# Designing a nanobody against a hydrogenase iron-sulfur protein

The target was the NAD(P)-dependent iron-only hydrogenase iron-sulfur protein from Proteinivoraceae, possibly a single domain of it.

Target sequence: MKSLKELRELKEKALENLKLRNAPEGAKVRIHVGMGTCGIASGARDVFLGILEEINKKNLEGVSLIQVGCLGNCYEEPIVKVIYPDKEPEVYTKVNVEKGKEIVKNLKL

Starting nanobody, numbered sequentially along the chain: QVQLVESGGGLAQAGGSLRLSCAASGRISVAYLMAWFRQPPGKEREFVAAGLADFRITYYADSVKGRFTISRDNAKNTVYLQMNSLKPEDTAVYYCAALSLRYSGSSGEKDYWGQGTQVTVSS

Predicted starting complex, target first:
């Protein structure tokens, strides 16, 4: 049985070889997708997956993608929030998959 | 807390097929990379295959491309590895893993590893 440290090293090696990003601590841009009950009912899972797919397809650097709980505005879900360092967050409402991918394509990195 | 349990290992002849299953005991976030690793006798554990984005994106080690297929059944909360055209070199303990890709460094996200299932391919 390998230790927890050995397993983490194995994971990191595999992710590096696959050119996948692991939780980047210094990510300049953060994308939050509301995944509360209302968001899930409004298709937030598909939006999240579309965004994730686009980030990996383009091998984007400096971006983190995080699923968060309910953002409190069920009427406006799915909600996607893009957080930049040094400027106000951008909030997108009633986001579908195509809009989610567009948000990724237009990120100011 | 999630546990992963592998099954479906055993003895196969070269050229044969096996299907491994990895059953998860709880909900796994869609952001996880679901992967298979293997450890051949006397060697380090190595990557075999993985699925991401509800398996819309899949990855394979060069040594298994075209012979192995990773898949999932969401209703059964199970990941599969279909292994065709088996070779003696495929002999190993196969491990299922759920590897978190959460980029926040969240302390609550864990990686999960199964106990392994033995696959032996005779010539």
């Amino acid at each position: 049985m390998k230790s927890l440290k050995e397993l983490r090293e194995l994971k990191e090696k595999a992710l590096e070889n696959l050119k996948l990003r692991n939780a980047p601590e210094g990510a300049k841009v953060r994308i939050h997708v509301g995944m509360g009950t209302c968001g899930i009912a409004s298709g937030a899972r598909d939006v999240f997956l579309g965004i994730l797919e686009e980030i990996n397809k383009k091998n984007l650097e400096g971006v983190s993608l995080i699923q968060v709980g309910c953002l409190g505005n069920c009427y406006e879900e799915p909600i996607v929030k893009v957080i930049y360092p040094d400027k106000e967050p951008e909030v997108y409402t009633k986001v579908n998959v195509e809009k989610g991918k567009e948000i990724v394509k237009n990120l100011k990195l | 807390q999630v546990q992963l349990v592998e099954s479906g290992g055993g003895l196969a002849q070269a050229g044969g097929s096996l299907r491994l299953s990895c059953a998860a005991s709880g909900r796994i976030s869609v952001a996880y990379l679901m992967a298979w690793f293997r450890q051949p006798p006397g060697k380090e554990r190595e990557f075999v295959a993985a699925g991401l984005a509800d398996f819309r994106i899949t990855y394979y080690a060069d040594s298994v491309k075209g012979r192995f297929t990773i898949s999932r059944d969401n209703a059964k909360n199970t990941v599969y590895l279909q292994m065709n055209s088996l070779k003696p070199e495929d002999t190993a303990v196969y491990y299922c893993a759920a590897l978190s890709l959460r980029y926040s460094g969240s302390s609550g996200e864990k990686d999960y590893w199964g106990q392994g299932t033995q696959v032996t391919v005779s010539s």

All structures and outcomes described here were predicted by computation, and none was measured.

Variant 1. With L33H and G105P in place, the binder was predicted to underperform the running best, at this point the starting design. L33, in CDR1, had rested against target L20, while G105, in CDR3, had no stable partner. The variant could not be placed reliably on the target. A polar ring may have suited the leucine contact poorly, or proline may have restricted the loop.

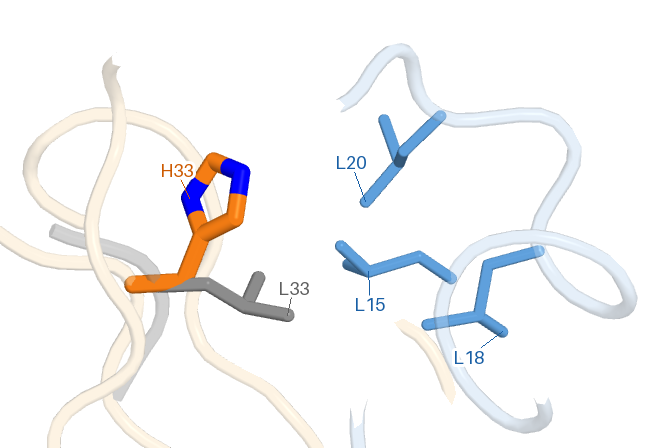
L33H is laid onto the earlier pose near target L15, L18 and L20, with the old side chain gray, the new one orange and target residues blue. These views use one predicted model apiece and draw its polar contacts as dashes; the text goes by what most predictions agree on, which may be fewer bonds.

Variant 2. Introduced together, S29T, A53M, L99I and S100G gave a lower predicted affinity. Binder S29 had hydrogen-bonded to target Q67, and A53 had grazed target L49. In CDR3, L99 had lain against target K11, which also bonded to the backbone of binder S100. No dependable pose emerged, so the loss could not be traced to any one mutation.

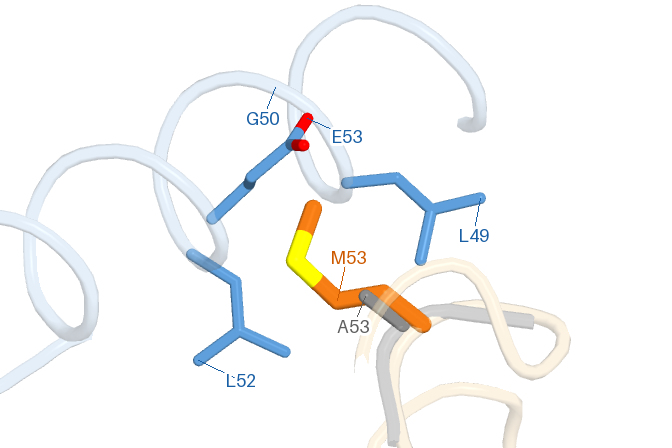
A53M is laid onto the earlier pose beside target L49, G50, L52 and E53.

Variant 3. The combination of D54N, R102Y, Y103E and S107R was predicted to favor binding, and it became the running best. The pose shifted. In CDR3, R102 had only brushed target A23 and I66, whereas Y102 lay against target M35 and Q67 and made hydrogen bonds involving its own backbone and target R21, and the backbone of target M35. Binder Y103 had touched target R21, A23 and S64; E103 instead met target I66 and paired backbone to backbone with Q67, on a target strand. The backbone of binder L101 also gained a bond to target R21.

In exchange, position 54 in CDR2 lost its salt bridge to target R45 and its contact with L49, and CDR1 lost several contacts. Position 107 had no lasting partner either way. Better anchoring of CDR3 plausibly outweighed the losses, though no single mutation could be credited.

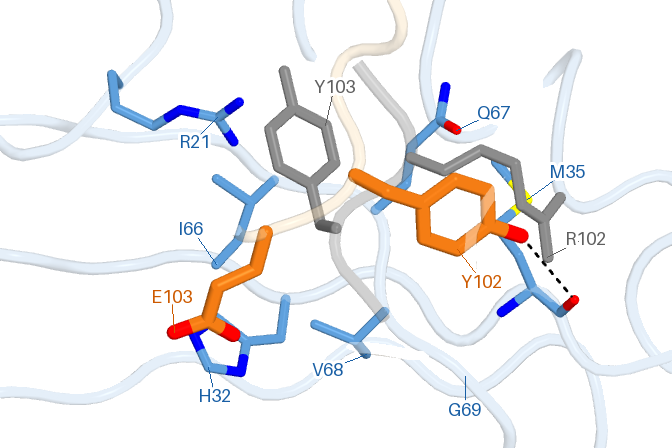
R102Y and Y103E are shown near target R21, M35 and I66 through G69, with the old binder laid onto the new pose.

Variant 4. Carrying L52F, R56H, S104E and R107H, the binder fell below the running best in predicted affinity. In CDR2, L52 had nestled against target L49 and L52, and R56 had formed a salt bridge with target E53. Binder S104 had touched the target only lightly, and R107 not consistently. The new pose was uncertain. Phenylalanine may have crowded the leucines, and histidine, shorter and mostly neutral, would be a poor substitute in the salt bridge.

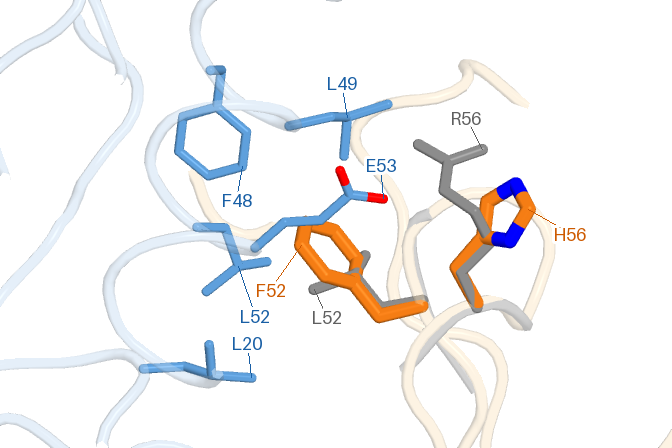
L52F and R56H are laid onto the earlier pose near target F48, L49, L52 and E53.

Variant 5. The CDR3 mutations S100D and S104H improved the predicted affinity, and both were carried forward. D100 kept the backbone hydrogen bond to target K11. H104 had no persistent contact, where serine had skimmed target R8, E12 and R21. Elsewhere, binder Y102 reached target G69, and binder E109 lost a salt bridge to target R45. A negative charge near a lysine could have helped, but the contacts did not clearly explain the gain.

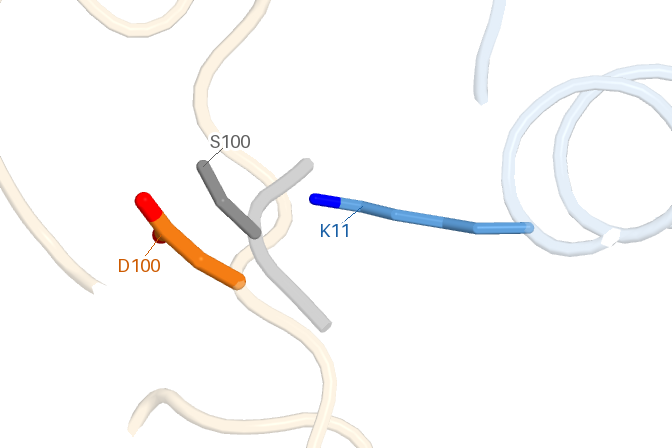
S100D is shown beside target K11.

Variant 6. The reversion H104S was strongly unfavorable for predicted binding. Neither side chain held a steady contact, yet the pose moved: binder Y102 lost target V68 and G69, and E103 lost target I66. Since this mutation stood alone, it showed that histidine mattered in this background, perhaps by helping to position the neighboring loop residues.

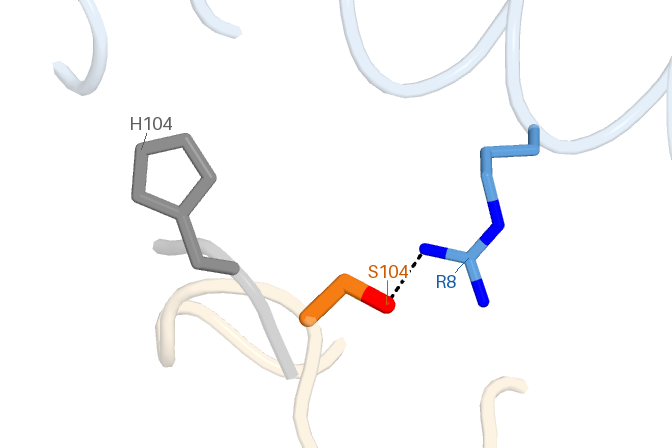
H104S is shown with target R8.

Variant 7. With L33G, L52M, R56I and E103K, the binder was predicted to fall far short of the running best. It adopted a different pose. G33 lost leucine's faint contacts with target L15 and L18, and position 52 moved from target L49 to K11. Binder I56 lay against target L18, L52 and E53 but could not form arginine's salt bridge. K103 lost glutamate's contacts with target R21 and I66, along with the backbone pairing to Q67. Reversing the charge beside an arginine was one plausible cause among several.

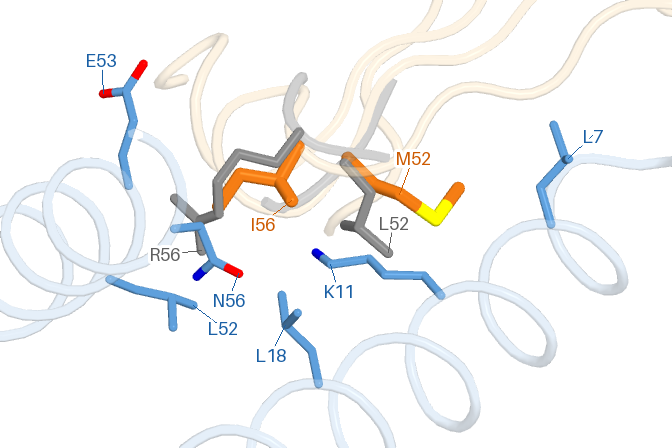
R56I and L52M are shown with target K11, L18, L52 and E53, with the old binder laid onto the new pose.

Variant 8. Introduced alone into CDR2, L52I raised the predicted affinity and gave a new running best. In the preceding design, the leucine had contacted only target L49; isoleucine reached both L49 and L52 on that target helix. The two side chains are equally large and similarly hydrophobic, so the gain probably came from shape, with the branch nearer the backbone fitting this patch better.

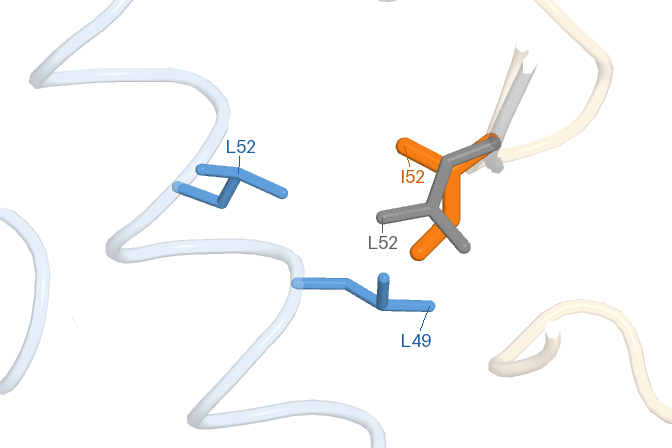
L52I is shown against target L49 and L52.

Variant 9. The set Y59M, L99T, L101K and Y102S had a strongly unfavorable effect on predicted binding. Binder Y59 had covered target L18, and L99 had met target K11. Binder L101 had sat among target L15, L20, F48 and Q67, while Y102 had spanned target M35 and Q67 through G69. No credible pose was found. Putting a charge in a largely hydrophobic site while shrinking its neighbors probably removed much of CDR3's hold.

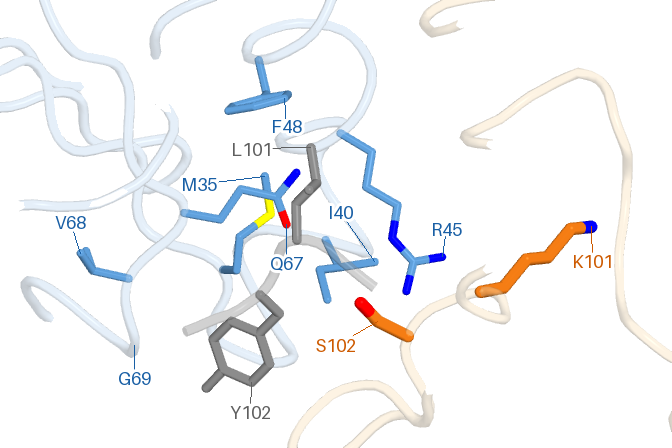
L101K and Y102S are laid onto the earlier pose near target M35, F48 and Q67 through G69.

Variant 10. With the reversion D100S, the binder was predicted to underperform the running best. The backbone bond to target K11 survived. Binder S29 gained a hydrogen bond to target R45, and L33 and Y59 gained target L20, but A31 lost target R45 and Y102 lost target G69. Aspartate therefore contributed in its own right, possibly through attraction to K11 or by shaping the loop.

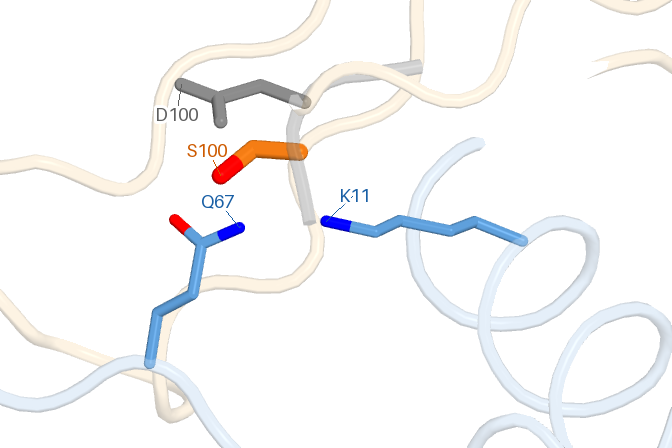
D100S is shown with target K11 and Q67.

Variant 11. Together, V30S, Y102F, H104S and R107G reduced the predicted affinity. Position 30 still only grazed target L49, position 107 remained unengaged, and position 104 lost a light touch on target V68 and G69. F102 kept target M35 and Q67 but traded V68 and G69 for R45, F48 and L49. Binder I52 also lost target L52, and L101 lost target Q67. The missing hydroxyl may have let the ring move toward the helix, but H104S had already been costly alone, so phenylalanine could not be singled out.

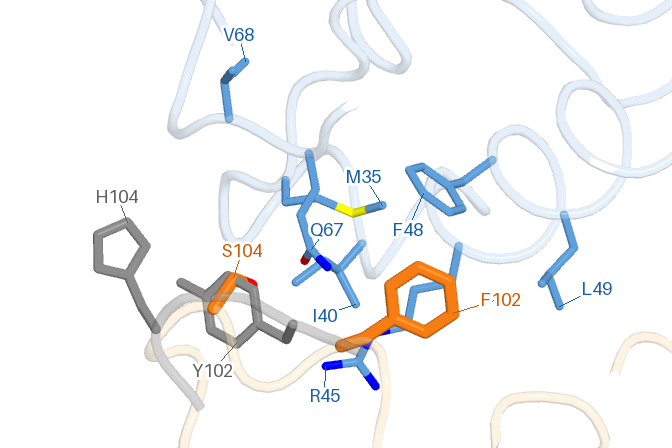
Y102F and H104S are shown with target M35, R45, F48, L49, Q67 and V68.

Variant 12. S106G, in CDR3, was predicted to be highly unfavorable for binding. Neither residue engaged the target consistently. Nevertheless, binder L101 and Y102 both lost target Q67, and Y102 also lost V68, while binder R56 added contact with target E53. Glycine permits many more backbone conformations and may have loosened the loop that presented L101 and Y102.

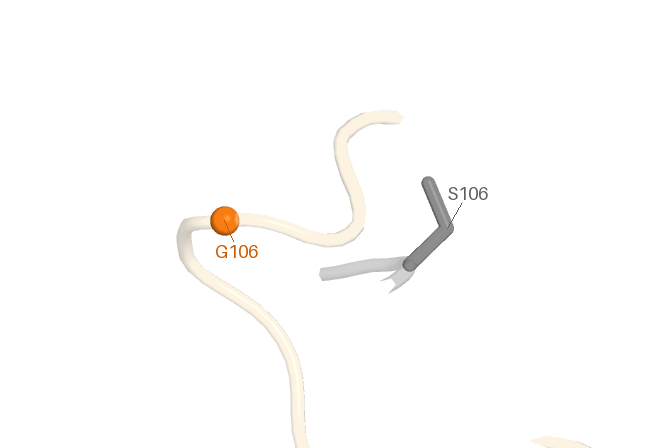
S106G is shown with the old binder laid onto the new pose, with no target residue close enough to draw.

Variant 13. With Y102R, the binder ranked far below the running best in predicted affinity. It bound in a different pose, with arginine against target D46 and L49 and away from tyrosine's site at M35 and Q67 through G69. That uncharged surface apparently suited a flat aromatic ring better than a flexible, charged side chain.

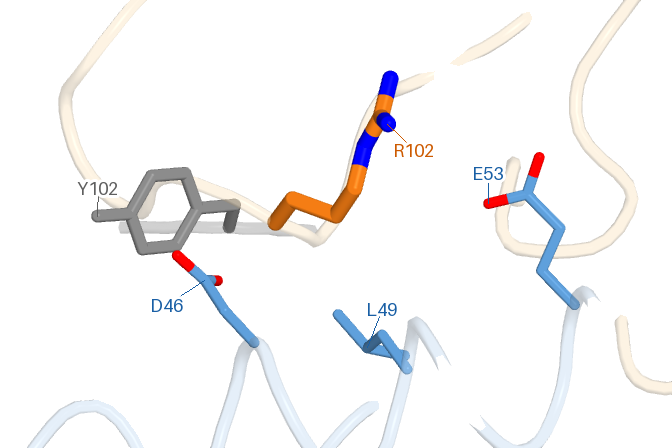
Y102R is shown near target D46, L49 and E53, with the old binder laid onto the new pose.

Variant 14. Introducing I52L, R56G, Y59W and Y102L sharply lowered the predicted affinity, and the binder could not be positioned with confidence. These mutations undid the favorable isoleucine, removed the salt bridge to target E53, enlarged the ring over target L18 and took away the aromatic ring beside target M35. Any of them could have contributed.

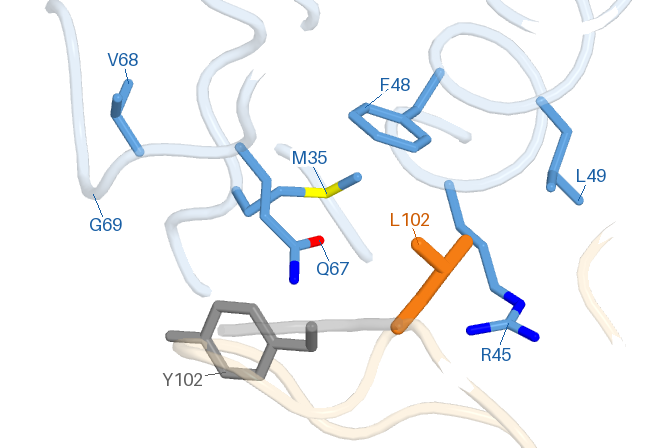
Y102L is shown with target M35, R45, F48, L49 and Q67 through G69.

Variant 15. Y59V, in CDR2, was very unfavorable for predicted binding. Tyrosine had lain on target L18, whereas valine touched N17. The surrounding contacts slid too: framework F47 moved from target L18 to N17, framework F37 lost target A14, and L101 lost its backbone bond to target R21. New contacts from binder L33 and I52 did not compensate. The tyrosine may have helped keep the binder aligned along this helix.

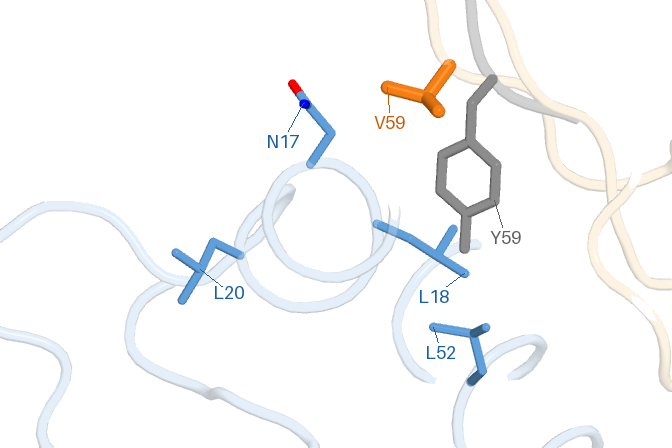
Y59V is shown near target N17, L18, L20 and L52.

Variant 16. With L99H, the binder was predicted to perform far worse than the running best. The CDR3 leucine had rested against target K11, and the variant yielded no trustworthy pose. Lysine has a long hydrocarbon stem, which leucine probably fitted better than a rigid, polar ring did.

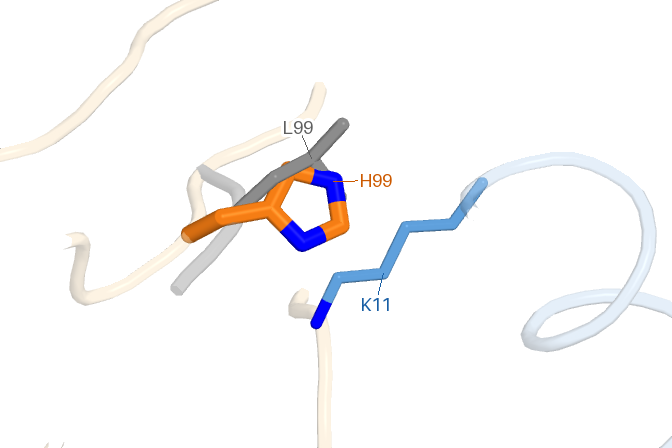
L99H is laid onto the earlier pose beside target K11.

The best design overall was variant 8, which carried L52I, D54N, S100D, R102Y, Y103E, S104H and S107R. Its predicted binding was far better than that of the start, although its modelled interface was only moderately confident.

Final sequence: QVQLVESGGGLAQAGGSLRLSCAASGRISVAYLMAWFRQPPGKEREFVAAGIANFRITYYADSVKGRFTISRDNAKNTVYLQMNSLKPEDTAVYYCAALDLYEHGSRGEKDYWGQGTQVTVSS

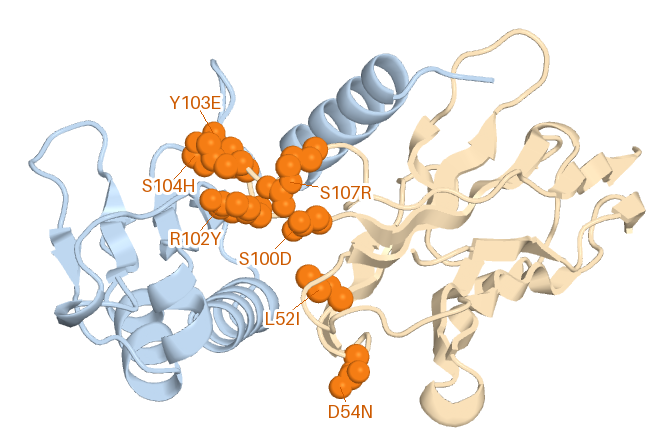
The final complex is shown with the target pale blue, the binder pale orange and side chains that differ from the start as orange spheres.

The predictions favored a binder anchored by CDR3, with leucine at 101 among target L15, L20 and F48, tyrosine at 102 across target M35 and Q67 through G69, and the backbone of E103 paired with target Q67. Around target K11, they favored leucine at 99 and aspartate at 100, with binder D111 supplying a salt bridge. In CDR2, they favored isoleucine at 52 against target L49 and L52, and tyrosine at 59 over target L18; binder R56 paired with target E53, although it was never changed alone. The framework residues F37, F47 and W113 covered target L7, L10, A14 and L18, and binder E44 paired with target K2, but these were never varied.

The predictions argued most clearly against arginine at 102, valine at 59 and histidine at 99. They also favored keeping H104 and S106, which made little or no direct contact but appeared to support the CDR3 residues that did.